A binder for the carboxymuconolactone decarboxylase-like domain-containing protein of Yersinia faced a mixed, largely helical surface, where methionines and aromatic rings lay beside charged and hydroxyl-bearing side chains. The chemical problem was to cover the nonpolar groups without depriving the polar ones of partners. All structures here were modeled, so every effect on binding is a prediction and none a measurement.

Target sequence: MVEQRLYFSKLSPATYEALVSASMSLDKSSLPKMLIELIFMRVSQINGCAFCLDMHGKFLRNHGFDNAKMDVIAGWKLSNLFSEAERAALDWAEAVTHITTSGTPDSTFNALKAHFTDTQISDLTFAISIMNAFNRLAVSLRQ

Starting binder, 74 residues: DDIEGLSEDELMSADNMVRYLEMKLRFSGESLDNVDEAEAFLDEAVSLLYEDEERKERVRRVFRRLWRRLVAAQ

The predicted pose of the binder on its target:
């Protein structure tokens, strides 16, 4: 059993509430909720957040996400189960998550424009950034 | 059982709100059956996302049903 370090939503309630509000406002985005959740799942895999993996995996399964597709999210580059829009979003999610080592290449960014509006790309980038923030809090403070 | 006029978006929204409340209570070490906290959270969440009172009420009803099921499963 992994021991909890700090209860950060109790210790930093105003900051945590602001982060939650930012995350919940993504429900106003025209991005499909299931795409956002796919991105949340992939980012959580990269960061190793067990709590987040369980939460987002349950949501995806509860709302019809295919189990075979779920099993291969981490291998999306070599799988034919992901649409071109999903592949562009996944590639961007990996680049933004690994930003200090991969950067965010122009080619990865430009691939998004074939599938998403500027507002949707902005929302996607917020979604990736917010999920990384939640992952880092949960992993480092041991949720 | 069924809530009249409920869309899949409203169901997903309620489910999402329950997940955020669960996360908040677990990250604070609070009990999942804290009714006052759950109702306060719900009021803020529906106000953030909706202006239409009928949509708010449908989402509240689904949220409360899902929340009760989550608490009972503990």
């Amino acid at each position: 059993m992994v021991e909890q370090r700090l209860y950060f939503s109790k210790l930093s309630p105003a900051t945590y509430e602001a982060l939650v509000s930012a995350s919940m406002s993504l429900d106003k985005s025209s991005l499909p909720k299931m795409l956002i959740e796919l991105i949340f799942m992939r980012v959580s895999q990269i960061n190793g957040c067990a709590f987040c993996l369980d939460m987002h995996g349950k949501f995806l399964r509860n709302h019809g996400f295919d189990n075979a597709k779920m099993d291969v999210i981490a291998g999306w580059k070599l799988s034919n189960l992901f649409s071109e829009a999903e592949r562009a979003a996944l590639d961007w999610a990996e680049a933004v998550t690994h930003i200090t080592t991969s950067g965010t290449p122009d080619s990865t960014f430009n691939a998004l424009k074939a599938h998403f509006t500027d507002t949707q790309i902005s929302d996607l980038t917020f979604a990736i950034s917010i999920m990384n923030a939640f992952n880092r809090l949960a992993v480092s403070l041991r949720q | 059982d069924d809530i009249e006029g409920l869309s899949e978006d409203e169901l997903m929204s309620a489910d999402n709100m329950v997940r955020y409340l669960e996360m908040k209570l677990r990250f604070s070490g609070e009990s999942l059956d804290n009714v006052d906290e759950a109702e306060a959270f719900l009021d803020e969440a529906v106000s953030l996302l909706y202006e239409d009172e009928e949509r708010k009420e449908r989402v509240r009803r689904v949220f409360r049903r899902l929340w009760r099921r989550l608490v009972a499963a503990q």

The binder laid its first helix across the site, with the second helix supporting one edge. Each step introduced substitutions into the running best, initially this starting design.

Step 1 changed Met23 to Leu in the first helix, where the methionine lay against target Phe51, Met55 and Phe134. The variant was predicted to bind about as tightly as before. Leucine reached only the first two of these, apparently an adequate nonpolar replacement, but was not adopted.

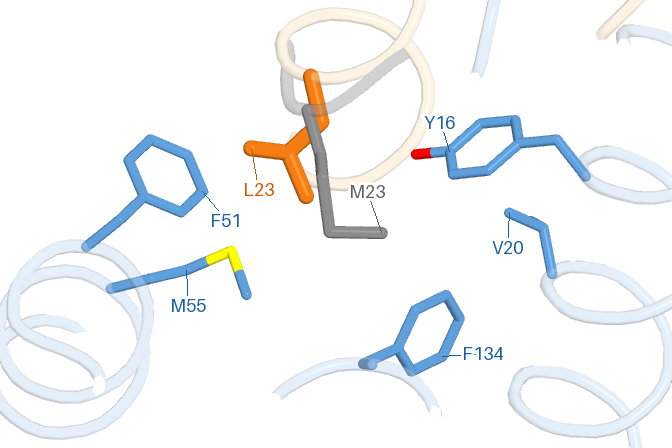
Met23 to Leu near target Phe51, Met55 and Phe134, with the old side chain gray, the new one orange and target residues blue. The close-ups each come from a single predicted structure, whose polar contacts are dashed; the discussion ignores those that don't recur across predictions.

Step 2 changed Leu11, which only grazed target His63, to Phe. This seemed not to matter for modeled binding. The ring rested against the histidine, perhaps too peripherally to add much, and leucine stayed.

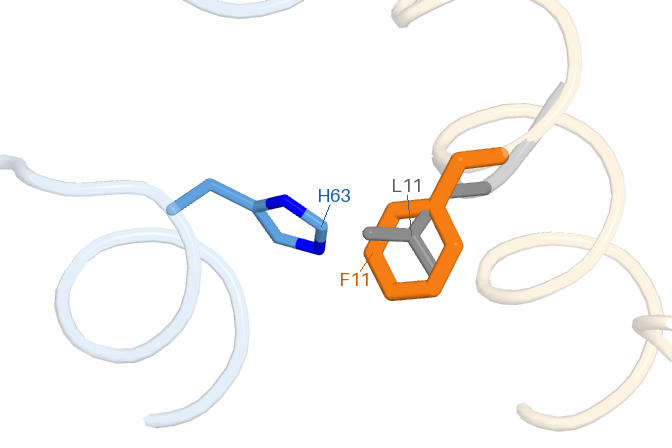
Leu11 to Phe near target His63.

Step 3 combined Arg19 to Asn, Lys24 to Ile, Ser28 to Tyr and Leu49 to Gln. Arg19 had paired with target Glu37 and touched Met55, His56 and Phe59, while Lys24 had paired with target Glu17. Ser28 had met target Ser9 and Lys10, and Leu49 target Asp27 and Lys28. With these in place, predicted binding fell sharply, and the set was rejected. No reliable bound structure emerged; lost ion pairs or crowding by tyrosine were possible causes.

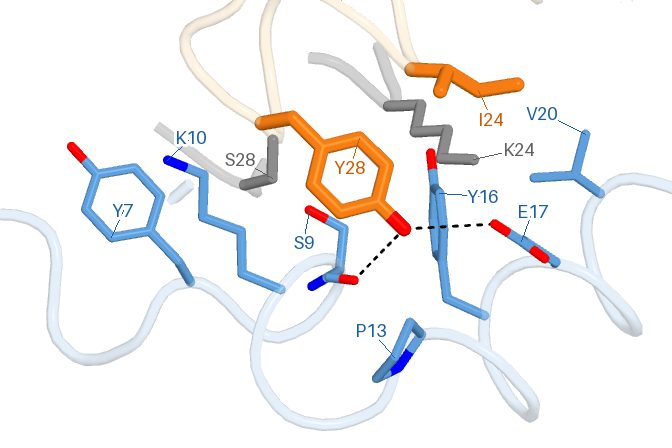
Ser28 to Tyr and Lys24 to Ile near target Ser9, Lys10, Tyr16 and Glu17.

Step 4 changed Phe41, a second-helix residue resting on target Met24, to Leu. The computed verdict was neutral, and phenylalanine stayed. Leucine made no lasting contact, suggesting that the ring had contributed little.

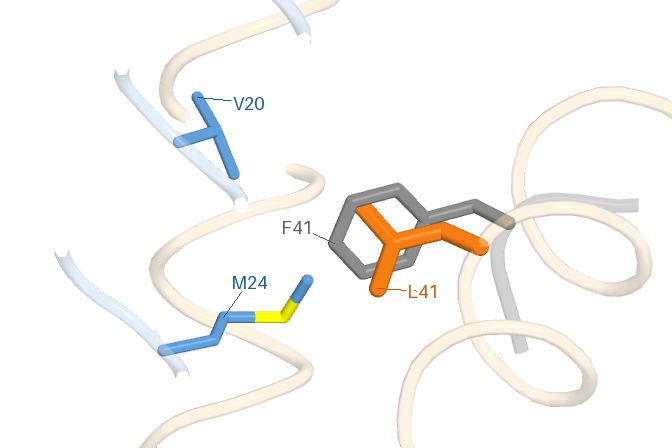
Phe41 to Leu near target Val20 and Met24.

Step 5 combined Asp15 to Leu with Arg26 to Phe. The aspartate had touched target Phe59 and hydrogen-bonded to His63, and the arginine had lain on target Phe51. The variant was expected to associate about as readily as the running best, which stood. Leu15 merely brushed target His63, while Phe26 reached target Phe51 and Gln143, so a loss may have offset a gain.

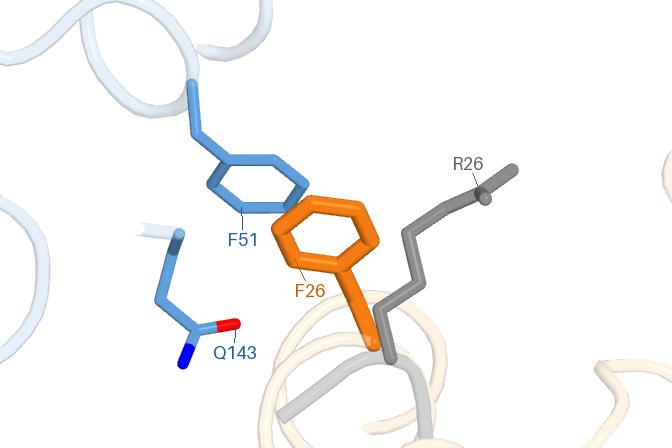
Arg26 to Phe near target Phe51 and Gln143.

Step 6 changed Ala45, which touched target Met24 from the second helix, to Arg. Predicted affinity was essentially unchanged, and alanine stayed. Arginine added a salt bridge to target Glu17, but exposed ion pairs often barely repay the cost of displacing water.

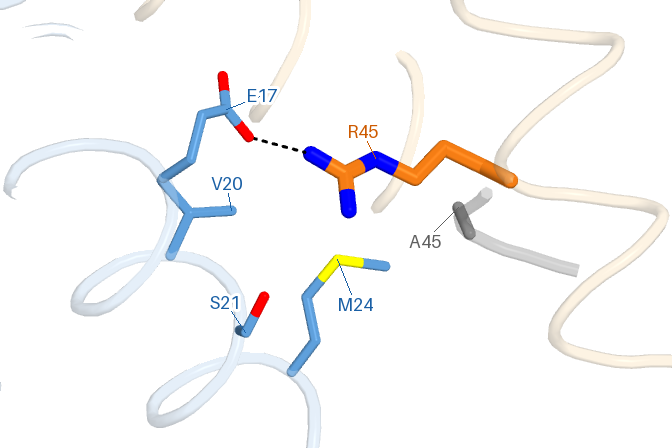
Ala45 to Arg near target Glu17 and Met24.

Step 7 changed Ser28 to Ala at the end of the first helix, where serine touched target Lys10 and made a backbone hydrogen bond to Ser9. This helped modeled binding, and the variant became the running best. The same contacts persisted, leaving the gain unexplained, although alanine may have steadied the helix while remaining small enough to fit.

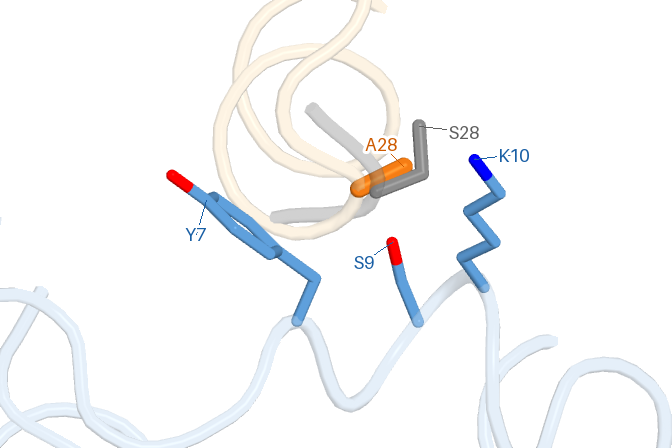
Ser28 to Ala near target Tyr7, Ser9 and Lys10.

Step 8 combined Met12 to His, Asn16 to Tyr, Phe27 to Glu and Ala28 to Gln. Met12 had touched target Lys33, Met34, Phe59 and His63, and Asn16 had hydrogen-bonded to target Asp27. Phe27 had nestled among target Phe8, Tyr16, Phe51 and Gln143, with Ala28 beside target Ser9. Predicted binding dropped steeply, and all four were discarded. The model could not place the binder reliably. Burying a carboxylate among aromatic rings was a plausible cause, though it was not tested alone.

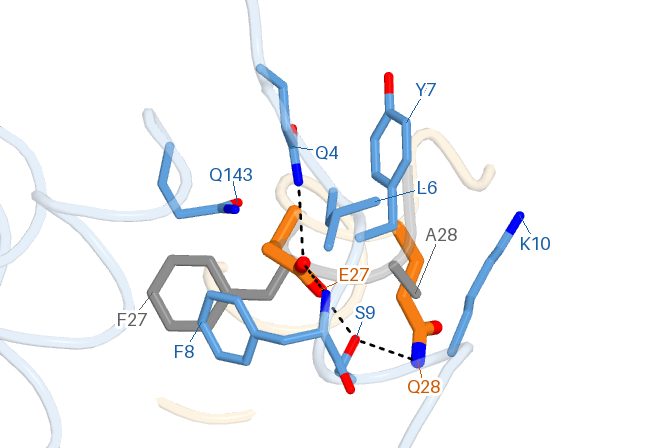
Phe27 to Glu and Ala28 to Gln near target Phe8, Ser9, Lys10 and Gln143.

Step 9 changed Lys24 to Pro. Lysine had touched target Tyr16, paired with Glu17 and made a backbone hydrogen bond to Ser9. The computed result was neutral, and proline was not kept. Of those contacts only target Tyr16 remained, suggesting that the salt bridge was dispensable.

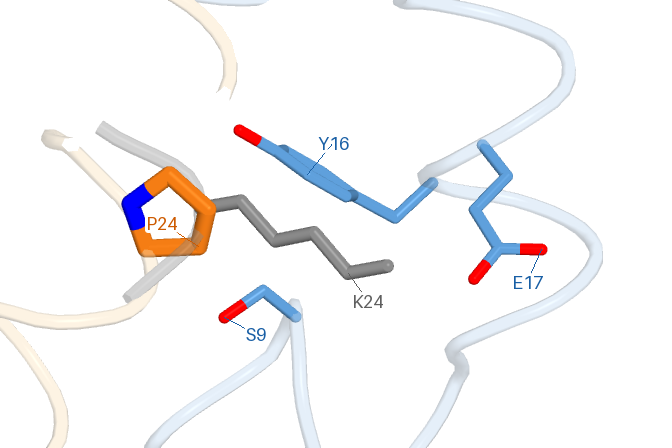
Lys24 to Pro near target Ser9, Tyr16 and Glu17.

Step 10 combined Met12 to Ile, Arg19 to Val, Arg26 to Asn and Leu49 to Phe. The old residues had lain, respectively, on the target's patch around Met34, its Met55 and Phe59, its Phe51, and its Asp27 and Lys28. The variant was predicted to associate less readily and was set aside. Ile12 retained only target Lys33, while Val19 and Asn26 kept their partners and Phe49 added target Met24. Thinner packing at position 12, or the poor helix-forming tendencies of valine and asparagine, may have contributed.

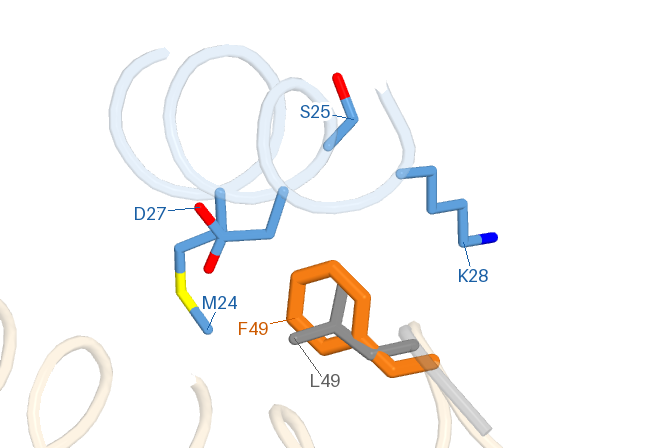
Leu49 to Phe near target Met24, Asp27 and Lys28.

Step 11 changed Asn16, which hydrogen-bonded to target Asp27 and touched Lys33, to Arg. The variant was predicted to bind more tightly and became the running best. Arginine formed salt bridges with target Asp27 and Glu37 and lay against Phe59. Its length and positive charge probably suited this acidic spot.

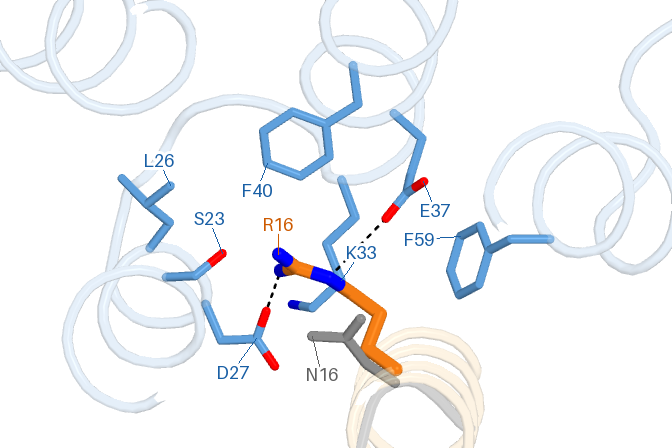
Asn16 to Arg near target Asp27, Glu37 and Phe59.

Step 12 combined Arg19 to Met with Tyr20 to Leu. Arg19 by then touched only target Met55, while Tyr20 contacted target Val20, Ser23, Met24, Met55 and Phe134. The pair helped modeled binding and was carried forward. Met19 spread over target Met55, His56 and Phe59, Leu20 kept target Val20 and Met24, and binder Arg16 took over tyrosine's hydrogen bond to target Ser23. Removing a charge from a nonpolar patch or making room for Arg16 could each explain the gain.

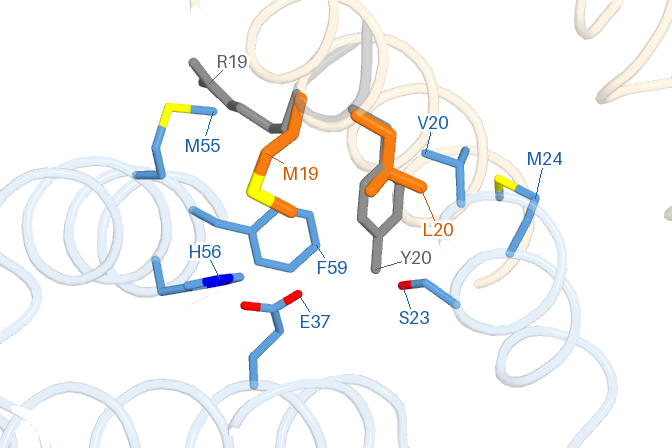
Tyr20 to Leu and Arg19 to Met near target Val20, Met24, Met55 and Phe59.

Step 13 combined Met12 to Leu, Ser13 to Thr, Lys24 to Gly and Arg65 to Gln. Met12 and Lys24 still held the contacts described above, Ser13 hydrogen-bonded to target Asp27, and Arg65, in the third helix, had no regular partner. Predicted binding rose, and all four were adopted. Leu12 preserved methionine's contacts, Thr13 added packing against target Asp27, Gly24 kept only the backbone bond to target Ser9, and Gln65 remained uninvolved. Binder Arg16 lost its bridge to target Glu37. The contacts did not clearly explain the gain, and no single substitution could be credited.

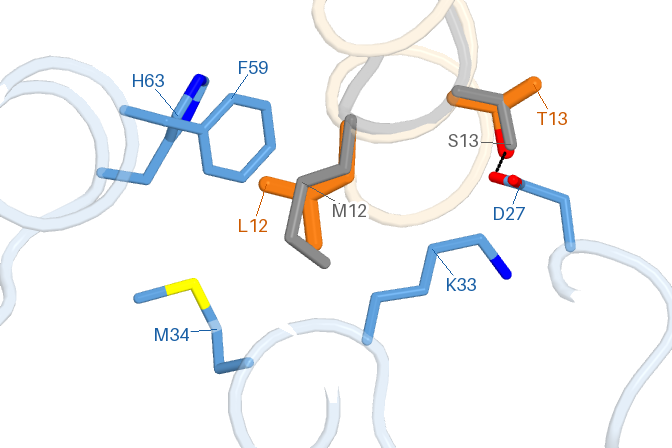
Met12 to Leu and Ser13 to Thr near target Asp27, Lys33, Met34, Phe59 and His63.

Step 14 combined Glu8 to Arg with Met23 to Gln. Glu8 had no stable partner, and Met23 lay on target Phe51, Met55 and Phe134. The computed verdict was neutral, and neither was kept. Arg8 hydrogen-bonded to the backbone of target His63. Gln23 lost target Met55 but hydrogen-bonded to Tyr16, perhaps an even trade.

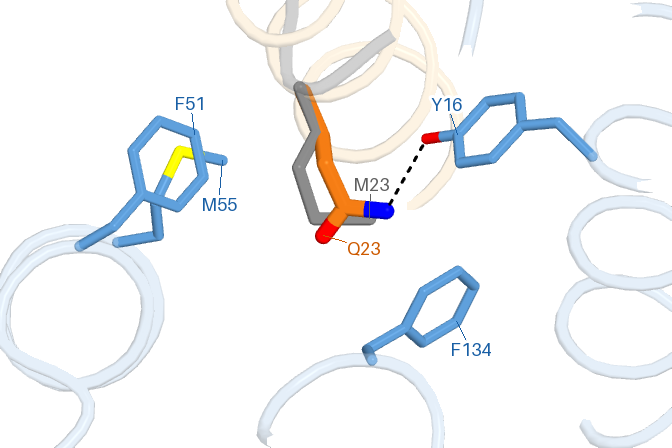
Met23 to Gln near target Tyr16, Phe51, Met55 and Phe134.

Step 15 changed Ser47, a second-helix residue without lasting target contact, to Asn. The variant was expected to associate about as readily as the running best and was not retained. Asparagine likewise found no partner, which probably explained the result.

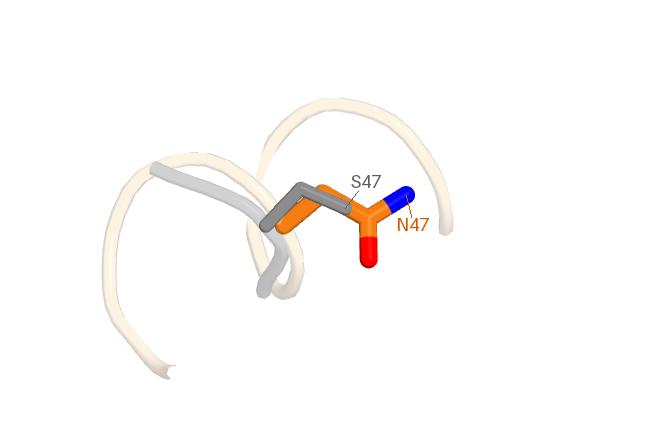
Ser47 to Asn, with no target residue close enough to draw.

Step 16 combined Met19 to Leu, Phe27 to Val, Gly29 to Val and Leu49 to Trp. Met19 had covered target Met55, His56 and Phe59, and Phe27 had filled the target's aromatic pocket. Gly29, in a loop, had skimmed target Tyr7, and Leu49 had touched target Met24, Asp27 and Lys28. The variant was predicted to bind far more loosely and was rejected. With no trustworthy complex to inspect, an underfilled pocket, a strained loop and an oversized tryptophan all remained possible causes.

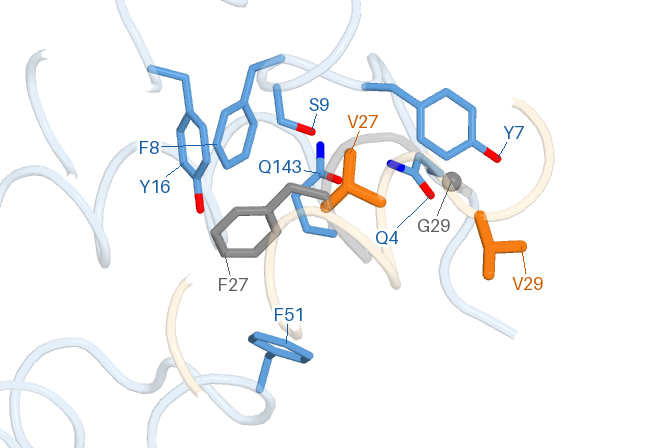
Phe27 to Val and Gly29 to Val near target Tyr7, Phe8, Tyr16 and Phe51.

Step 17 combined Met23 to Gln, again at the contact with target Phe51, Met55 and Phe134, with Val35 to Asp, at a second-helix position lacking any steady partner. The pair seemed not to matter for modeled binding and was not adopted. Gln23 kept target Phe51 and hydrogen-bonded to Tyr16, perhaps compensating for lost packing, while Asp35 stayed clear of the interface.

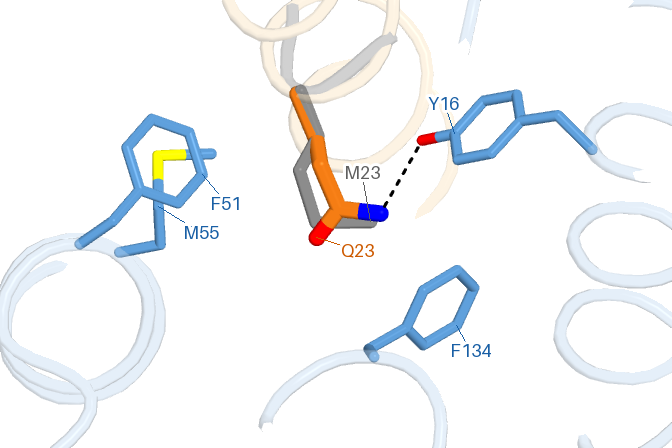
Met23 to Gln near target Tyr16 and Phe51, with Met55 and Phe134 alongside.

The overall best was therefore the design from step 13, which also carried the substitutions from steps 7, 11 and 12. It had a confidently modeled interface and was predicted to bind far better than the start.

Final sequence: DDIEGLSEDELLTADRMVMLLEMGLRFAGESLDNVDEAEAFLDEAVSLLYEDEERKERVRRVFRQLWRRLVAAQ

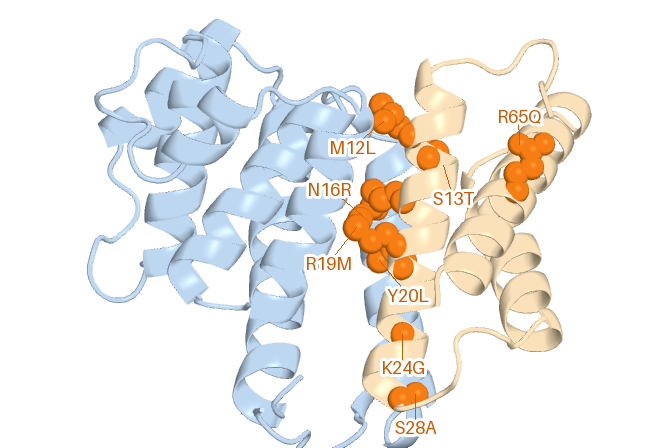
The final complex, with the target pale blue, the binder pale orange and side chains differing from the start as orange spheres.

For this target, the predictions favored a first helix with nonpolar side chains along its contact face: Leu12 against target Met34 and Phe59, Met19 over target Met55 and His56, Leu20 on target Met24, and Phe27 among target Phe8, Tyr16 and Phe51. Binder Leu48 and Leu49 extended the cover over target Met24. The best-isolated preferences were a long, positive side chain at binder position 16, facing target Asp27, and a small alanine at 28, beside target Ser9 and Lys10. Position 23 tolerated leucine or glutamine, and 24 needed no charge.

The predictions gave no reward for the extra peripheral contacts at binder positions 11 and 45. They argued against replacing Phe27 with a small or charged residue, enlarging position 28 or replacing Leu49, although each of those cautions came only from combined substitutions.